Designing a small helical binder against a protein acetyllysine N-acetyltransferase

This site on a protein acetyllysine N-acetyltransferase poses a problem of mixed chemistry. Aromatic rings lie among charged side chains and loops with exposed backbone, so a binder must cover greasy surface while paying for every polar group it takes away from water. All structures and binding outcomes here come from computational prediction, and none has been measured.

The target sequence is: MAKVVIFSGAGISAESGLSTFRDADGLWEKYRIEEICQAGCLSWNRENTLAFYDARREQLSAVEPNTAHHSIAKLQAKFPNDIAIITQNVDDLFERAGCKDVLHLHGFLPRLRCEECGVTHLIGYTKQERTFTCKNCGGSFRPDIVFFGEAAPMYEHLYDAMEDCQFLAIIGSSGNVVAMDHFALHVKHSILNNLEKSDAINERVYTKVLHQKATEAVDEIVEDVERFLRE

The starting binder, 86 residues long, is: VKPDLAESLEKLIDFLKNINTPRTKQAEKILQRFLDDLKKDGKIRFKFTKKEFRMLFEFLDQFDEYGFDVDDEVTKLVAELFDEQQ

This is the structural model for those sequences.
């Protein structure tokens, strides 16, 4: 089990130019979150949901990993058995920077999942073909994204990683990573990187807090992790 | 207990009722007990199982990610209750 967990929030992706639900840009103005991203929406609002995720994949193709992604990839390459990378983000920017075994808690934009049997199909940045069906069972495909109210099975792997975690680094929080305060309370070494203070976050549970952009904070986080791992 | 906290819980419970899946029904039940205790005397007396807490944690994290307005005091209180029950 890895000694270090790097937990990434949406802020790191925003610094690469990838908008979030909270940002009011043209894509989100066209769609209401409750209509395109909640459990059951594929039964009554399917085309709008699929079109939204087609647009998300196109946005992803137009951006690049930033220096924070690259620095984390370099750190992981130096300590390949000691660092787990876990993210709320659904983009592939960590993978494109060279990170291995990235855990995506909320799913993965470049991938589809069969609604019936769960078989996955990688499509990268292309639009989902509406008539393409699962060769295993004939079922329809959907974005391999956890919609609101659906089960999020990858959280079991987060819980497993935190049992053995000695160093937790949260980087690029764009909002409330409120549940991670609980984990930080029970980990000996913890760093929170959140650009702005949030009333939802109990900063006192962290051994270090960095109120900077993820791309500005990453060097200090990497340095602290390297120091910990060399001891 | 702040009236805003109870109101925030009521809105969250109503939202989960509208989705109406087995998973959201389980979360609704847990939050309703939390709300009932808060309305009675502002003190939470029931205990979470580890599984129940993890389910609430996952929902609260999803609310934040999708931009649903969850009162920070709700999320803090859930976290504090879990730590006290450890």
């Amino acid at each position: 089990m890895a000694k270090v967990v790097i937990f990434s929030g949406a802020g790191i992706s925003a610094e690469s130019g990838l908008s979030t639900f909270r940002d009011a840009d043209g894509l989100w103005e066209k769609y209401r979150i409750e209509e395109i991203c909640q459990a059951g929406c594929l039964s009554w609002n399917r085309e709008n949901t699929l079109a939204f995720y087609d647009a998300r994949r196109e946005q992803l193709s137009a951006v690049e990993p930033n220096t924070a992604h690259h620095s984390i990839a370099k750190l992981q390459a130096k300590f390949p058995n000691d660092i787990a990378i876990i993210t709320q983000n659904v983009d592939d920017l960590f993978e494109r920077a060279g990170c291995k075994d990235v855990l995506h808690l909320h799913g993965f934009l470049p991938r589809l999942r069969c609604e019936e049997c769960g078989v996955t199909h990688l499509i990268g940045y292309t639009k989902q073909e509406r008539t393409f069906t699962c060769k295993n069972c004939g079922g329809s495909f959907r974005p391999d994204i956890v919609f609101f109210g659906e089960a999020a099975p990858m959280y079991e792997h987060l819980y497993d990683a935190m049992e053995d975690c000695q160093f937790l680094a949260i980087i690029g929080s764009s909002g409330n990573v409120v549940a991670m305060d609980h984990f930080a309370l029970h980990v000996k070494h913890s760093i929170l990187n959140n650009l702005e203070k949030s009333d939802a976050i109990n900063e006192r549970v962290y051994t270090k807090v960095l109120h900077q952009k993820a791309t500005e904070a990453v060097d200090e986080i990497v340095e602290d992790v390297e120091r910990f791992l060399r001891e | 207990v702040k009236p805003d906290l109870a109101e925030s819980l009521e809105k969250l419970i109503d939202f989960l009722k509208n989705i109406n899946t087995p998973r959201t029904k389980q979360a609704e039940k847990i939050l309703q007990r939390f709300l009932d205790d808060l309305k009675k005397d502002g003190k939470i007396r029931f205990k979470f199982t580890k599984k129940e807490f993890r389910m609430l944690f996952e929902f609260l994290d999803q609310f934040d990610e999708y931009g649903f307005d969850v009162d920070d005091e709700v999320t803090k209180l859930v976290a504090e209750l879990f730590d006290e029950q450890q």

Every mutation is in the binder. Each mutant is made from the incumbent, the best design so far, and compared with it.

Problem. In helix 4, K76 hydrogen-bonds to the backbone of target D199 and touches A200, while F82 rests on target H182. What do K76->N and F82->L do?

Solution. Predicted affinity is essentially unchanged, and the incumbent stays. N76 only grazes its old partners, and L82 still meets H182. Neither the lysine's hydrogen bond nor the ring seems essential here.

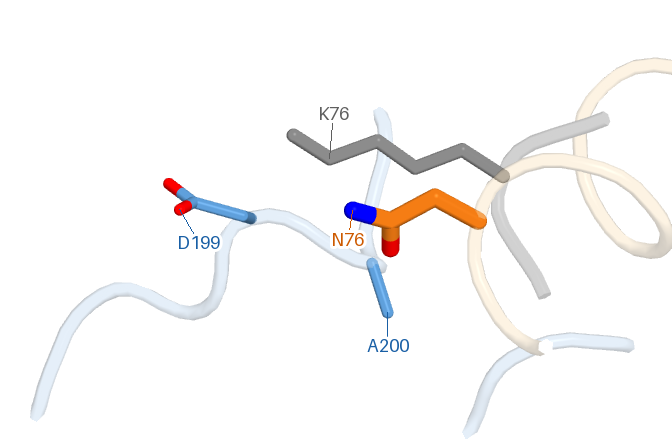
K76->N near target D199 and A200, with the old binder laid onto the new pose; old side chains are gray, new ones orange and target residues blue. Each close-up shows one of several predicted models, with close polar atoms joined by dashes; the text follows the consensus of the predictions, so the two can differ.

Problem. I19 touches target Q38 and F148, and F59 also meets F148. D64 forms a salt bridge with target R22 and hydrogen bonds with N176, and D83 lies against target L185. What follows from I19->M, F59->Y, D64->V and D83->E?

Solution. Predicted binding is weaker, and the mutant cannot be placed reliably. Valine cannot reproduce the polar interactions of D64, a plausible cost, but any of the four mutations could contribute.

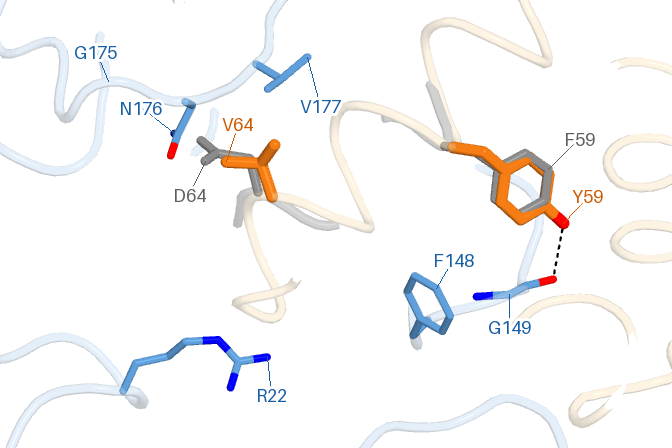
D64->V and F59->Y, with target R22, F148 and N176.

Problem. T21, in a binder loop, just brushes target A39 and G149. Does T21->V, trading a hydroxyl for a methyl, matter?

Solution. The mutant scores level with the incumbent and is not kept. V21 settles against A39, and binder Q86 gains a hydrogen bond to target H186, yet these new contacts bring no clear benefit.

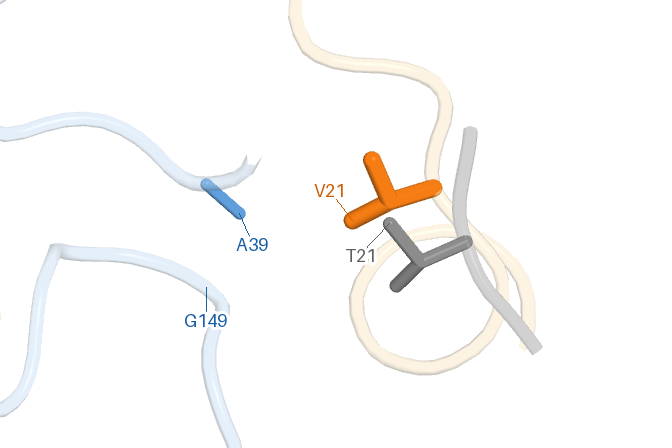
T21->V beside target A39 and G149.

Problem. I19, in helix 1, lies against target Q38 and F148. What happens with the charged replacement I19->K?

Solution. Predicted binding holds steady, so isoleucine stays. K19 hydrogen-bonds to Q38 and leaves F148, while other contacts shuffle. A polar interaction can apparently substitute for a greasy one here.

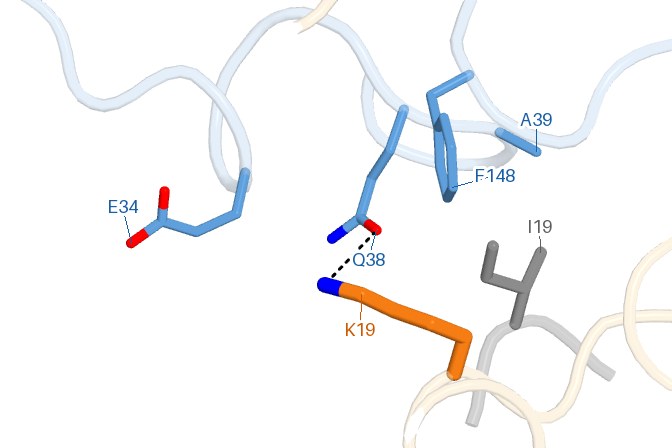
I19->K with target Q38 and F148.

Problem. Along helix 3, R54 contacts target Y159, and F57 sits among target Y155, L158, Y159, A179 and F183. Q62 bonds to the backbone of target F147. Y66 lies against target F21, C37 and F148 and bonds to the backbone of V146. How do R54->T, F57->M, Q62->F and Y66->A fare?

Solution. The mutant scores far below the incumbent, with no trustworthy pose. Alanine removes both the ring and the hydroxyl at 66, and phenylalanine removes the hydrogen-bonding amide at 62. Both are likely costs, though neither is isolated.

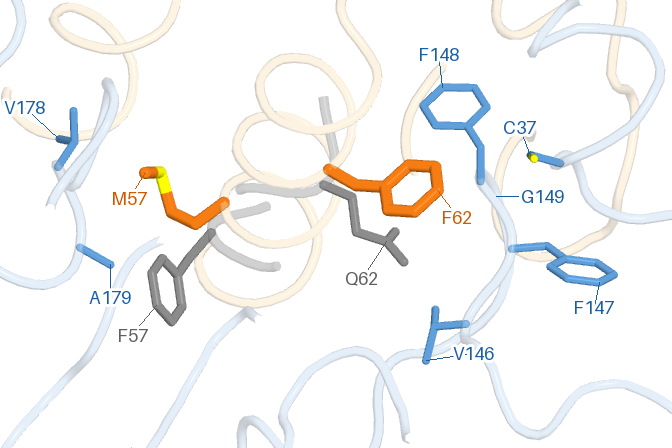
F57->M and Q62->F, with target F147, F148 and A179.

Problem. L16 grazes target F148, I19 meets target Q38 and F148, R23 touches target A151, and the terminal Q86 skims target H182. What comes of L16->F, I19->L, R23->Q and Q86->R?

Solution. Predicted affinity hardly moves, and the incumbent remains. F16 reaches F148, L19 and Q23 retain the old partners, and R86 brushes target L185. Extra aromatic contact with F148 may add little when several binder residues already cover it.

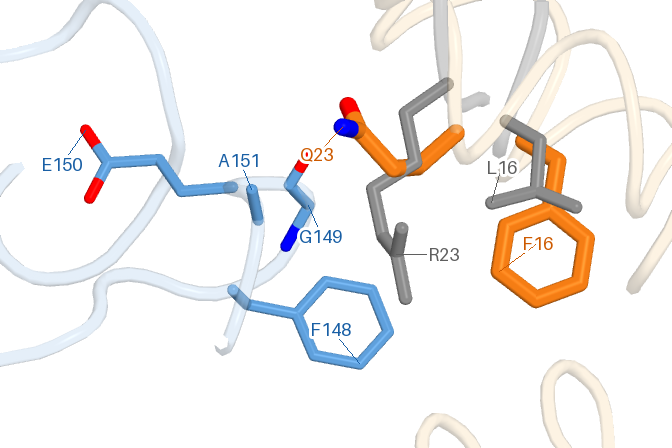
R23->Q and L16->F, with target F148 and A151.

Problem. F53 rests on target H182, F57 on the patch around target Y155, D64 against target R22 and N176, and Y66 between target F21, C37 and F148. What is the effect of F53->L, F57->L, D64->V and Y66->D?

Solution. Predicted affinity decreases sharply, and the binder's position becomes uncertain. Aspartate at 66 would put a charge among nonpolar neighbours, while valine at 64 would forfeit the salt bridge. Their shares cannot be separated from those of the two leucines.

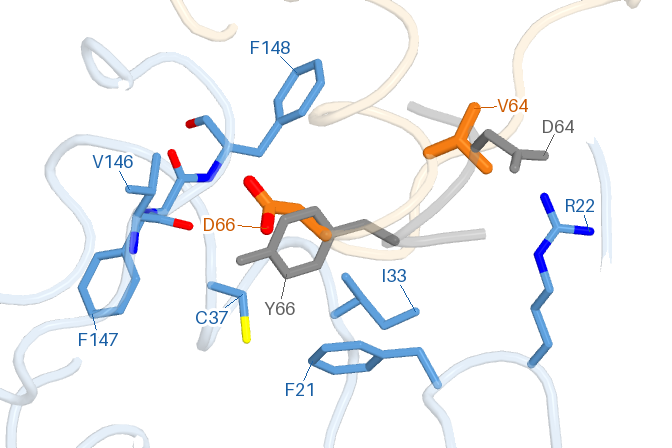
Y66->D and D64->V, with the mutant laid onto the earlier design's pose, near target F21, R22, C37 and F148.

Problem. F15 helps cover target F148, and D64 pairs with target R22. What about F15->D together with D64->N?

Solution. This mutant is predicted to bind more weakly and has no dependable pose. Asparagine keeps the shape of aspartate but lacks its charge, which may matter beside R22. Placing a carboxylate at 15, next to an aromatic ring, could equally be responsible.

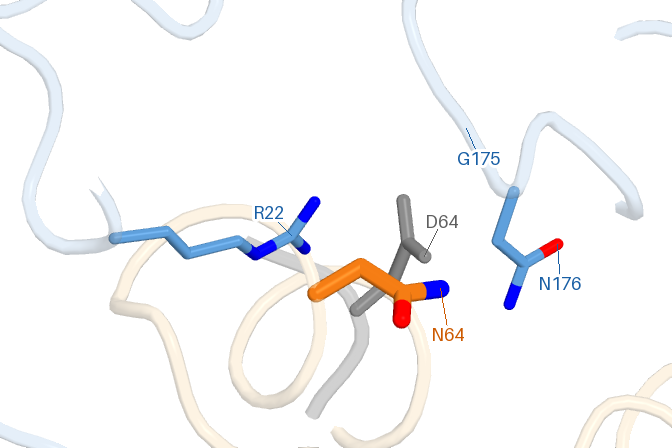
D64->N with target R22 and N176.

Problem. F59 touches target F148. D72 hydrogen-bonds to target N176 but sits near the like charge of target D199. What do F59->M and D72->L produce?

Solution. Predicted binding is about the same, and neither mutation is kept. L72 lies against target D199 and A200, while M59 finds no consistent partner. Relief of repulsion may be offset by the lost contacts.

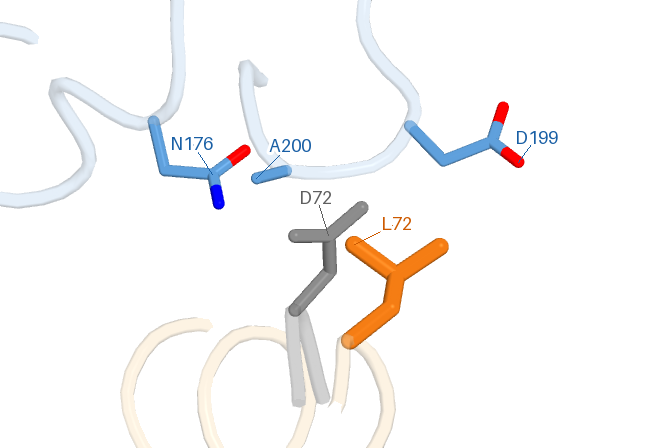
D72->L with target N176, D199 and A200.

Problem. T21 skims target A39 and G149, F59 meets target F148, E65 hydrogen-bonds to target H106, and Y66 nestles beside target F21 and C37. Where do T21->P, F59->W, E65->A and Y66->G lead?

Solution. Predicted affinity decreases, and no reliable arrangement emerges. Glycine would vacate the tyrosine's space and loosen the helix. Every mutant lacking Y66 has scored lower, although always with other mutations present.

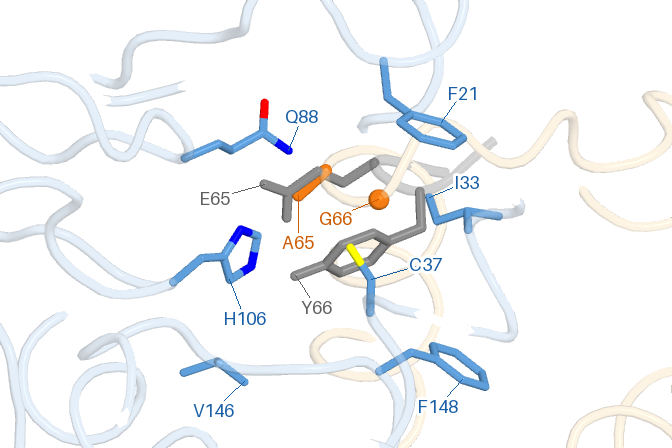
Y66->G and E65->A, with target F21, C37, H106 and F148.

Problem. E65, in helix 3, touches and hydrogen-bonds to target H106. T75, in helix 4, rests on target V178. How does the pair E65->F and T75->N compare?

Solution. The mutant is predicted to bind far more tightly and becomes the incumbent. F65 contacts target F21, Q88, V90 and H106, while N75 stays on V178. Binder Q62 now also reaches H106, and D64 bonds to Q88. The ring probably fills a partly hydrophobic pocket where glutamate was costly to bury, though N75 may contribute too.

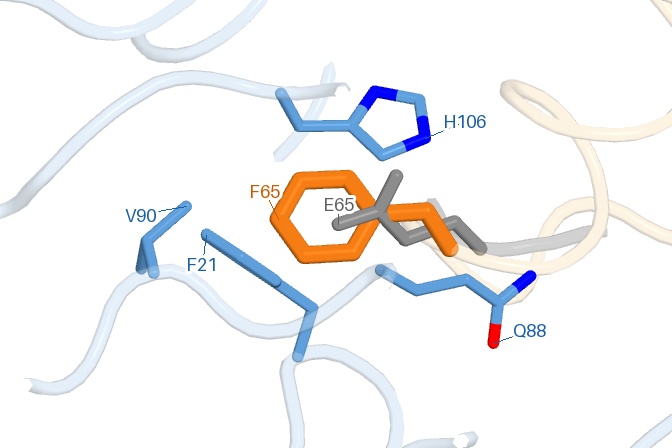
E65->F among target F21, Q88, V90 and H106.

Problem. In the new incumbent, E58 lies against target Y155 and Y159 and hydrogen-bonds to the latter. What does E58->P do?

Solution. Predicted binding is weaker, so glutamate stays. P58 touches only Y155, and a new salt bridge from binder R54 to target E163 does not compensate. Proline cannot make the side-chain hydrogen bond and probably strains helix 3 as well.

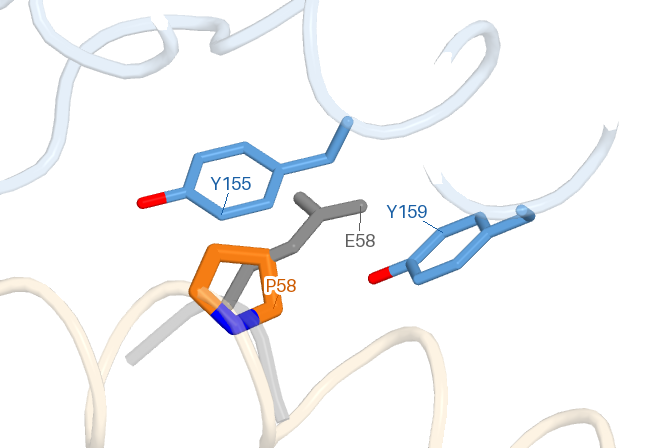
E58->P with target Y155 and Y159.

Problem. F82 rests on target H182. Does the flexible side chain introduced by F82->M make a difference?

Solution. The two designs score alike, and the incumbent stands. M82 shifts to target A179. As with leucine earlier, another sizeable hydrophobic residue seems to serve.

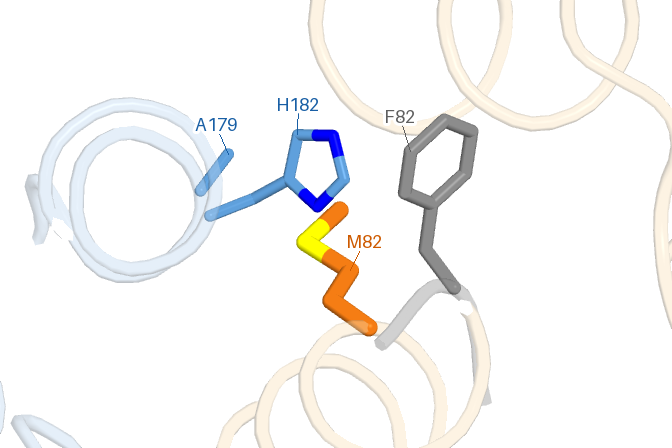
F82->M with target A179 and H182.

Problem. F57 spreads over target Y155, L158, Y159, A179, M180 and F183. D61 hydrogen-bonds to target Q88, H106 and Y155. K76 bonds to the backbone of target D199, and D83 grazes target L185. What results from F57->V, D61->G, K76->H and D83->T?

Solution. Predicted affinity increases, and all four are carried forward. V57 retains Y155, Y159 and A179, G61 makes only glancing contact, H76 lies against D199, and T83 reaches target N202. Binder E58 trades target Y159 for the backbone of A152, and Q62 bonds to the backbone of target G149. Smaller residues may let helix 3 settle differently or spare it a buried charge, but no single mutation can be credited.

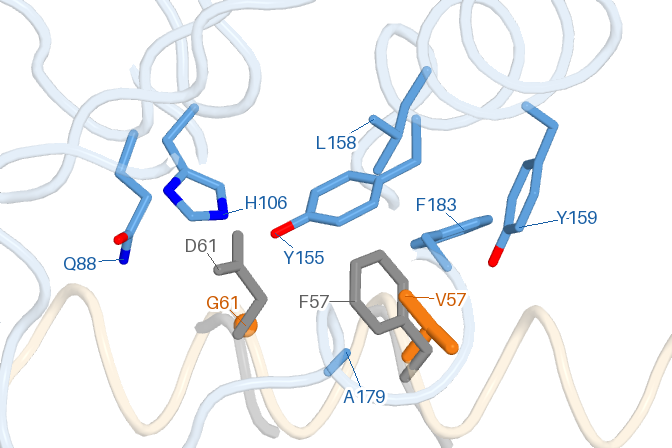
F57->V and D61->G, with target Q88, H106, Y155, Y159 and A179.

Problem. E58 now bonds to the backbone of target A152 and touches Y155, while A79 rests on target A200. In this setting, what do E58->P and A79->N do?

Solution. The mutant scores below the incumbent. P58 keeps only Y155, N79 merely brushes target D199, and binder Q62 loses its bonds to the backbone of target G149 and E150. Proline again seems to disturb helix 3, though N79 may add to the cost.

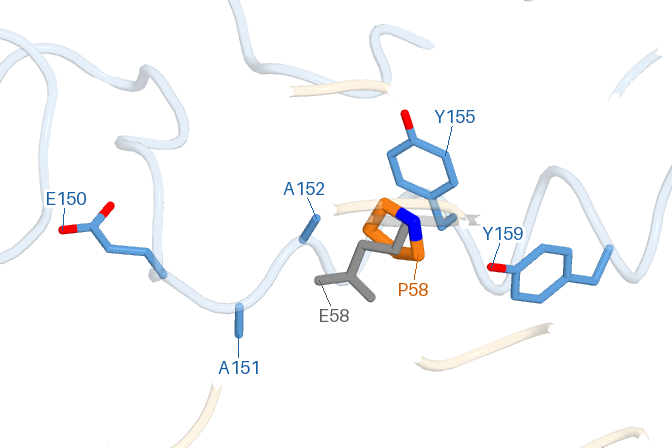
E58->P with target E150, A152 and Y155.

Problem. F59 still lies against target F148. What happens when F59->M is made alone?

Solution. Predicted binding is stronger, and this mutant takes over as incumbent. M59 holds the F148 contact, and binder L16 regains its own. A flexible side chain may share that crowded surface more easily. The same mutation brought no gain alongside D72->L in the starting design, so its value appears to depend on context.

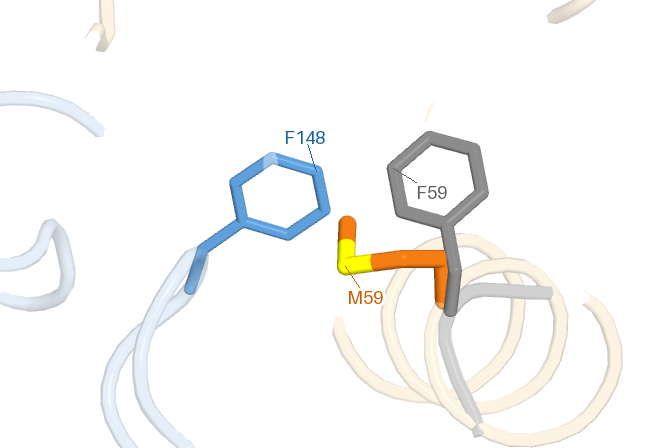
F59->M beside target F148.

Problem. N18, in helix 1, has no consistent target partner. What does the added charge of N18->K do?

Solution. Predicted affinity stays about where it was, and the mutation is dropped. K18 also finds no partner, which probably explains the indifference.

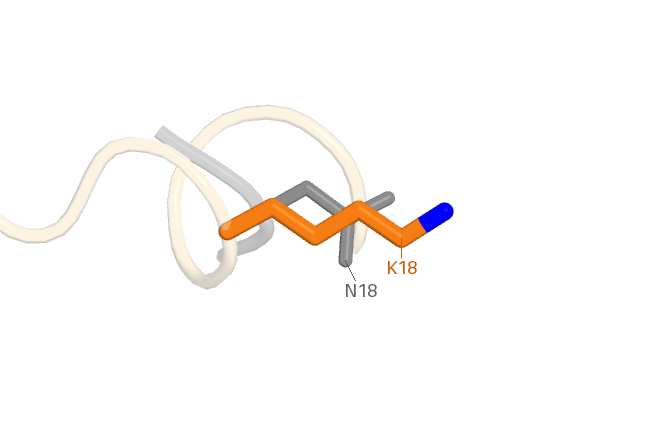
N18->K, with no target residue close enough to be drawn.

Problem. E58 bonds to the backbone of target A152, and D69, in a loop, forms a salt bridge with target R22. H76 hydrogen-bonds to target D199, and F82 covers target A179 and H182. How do E58->L, D69->V, H76->N and F82->V fare?

Solution. Predicted binding is much weaker, and the incumbent is retained. L58 touches only target Y155, V69 loses R22, N76 scarcely reaches D199, and V82 keeps only H182. Binder M59 also leaves target F148. The combined loss of polar links and packing probably explains the drop.

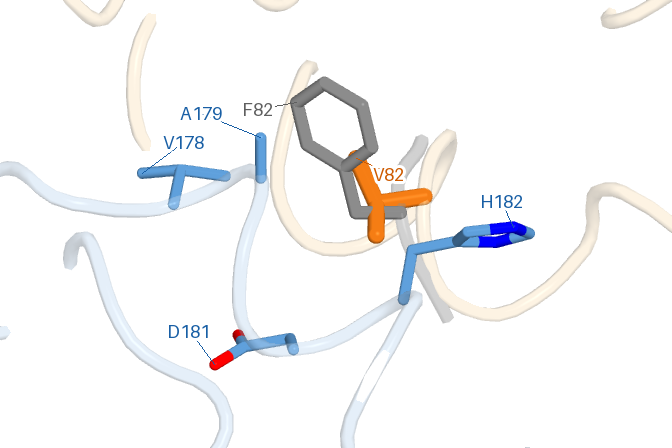
F82->V with target A179 and H182.

The best design overall is the incumbent established by F59->M, which also carries F57->V, D61->G, E65->F, T75->N, K76->H and D83->T. It has a confidently modelled interface and is predicted to bind far more tightly than the start.

Its sequence is: VKPDLAESLEKLIDFLKNINTPRTKQAEKILQRFLDDLKKDGKIRFKFTKKEFRMLVEMLGQFDFYGFDVDDEVNHLVAELFTEQQ

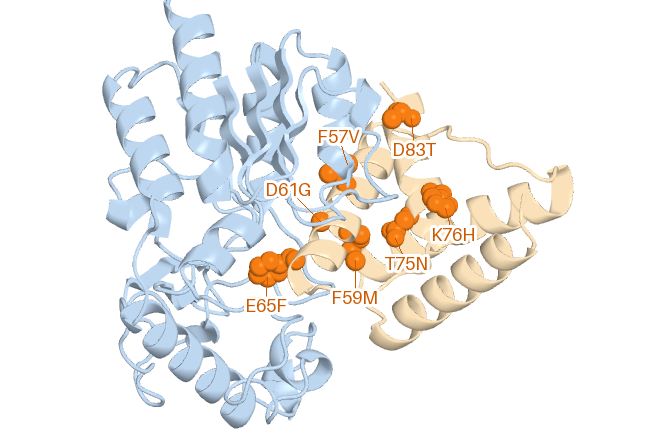
The final complex, with the target pale blue, the binder pale orange and side chains that differ from the start as orange spheres.

The predictions favor an interface carried by helix 3. Phenylalanine at binder position 65 faces target F21, V90 and H106, and tyrosine at 66 combines nonpolar contact with a hydrogen bond to the backbone of target V146. Target F148 is ringed by hydrophobic binder residues at 15, 16, 19, 59, 63 and 68, with methionine preferred at 59 in the final setting. Small residues suit 57 and 61, at least within the group that introduced them.

Around this core, the predictions favor polar side chains with partners: binder E58 and Q62 for the target backbone from G149 to A152, aspartates at 64 and 69 near target R22, and H76 for target D199. Much of that evidence comes from combined mutations. Binder positions 18, 19 and 21 tolerate the single changes tried, and 82 accepts other sizeable hydrophobic residues. The changes to avoid are proline at 58, removal of the ring at 66, and stripping away several polar links at once.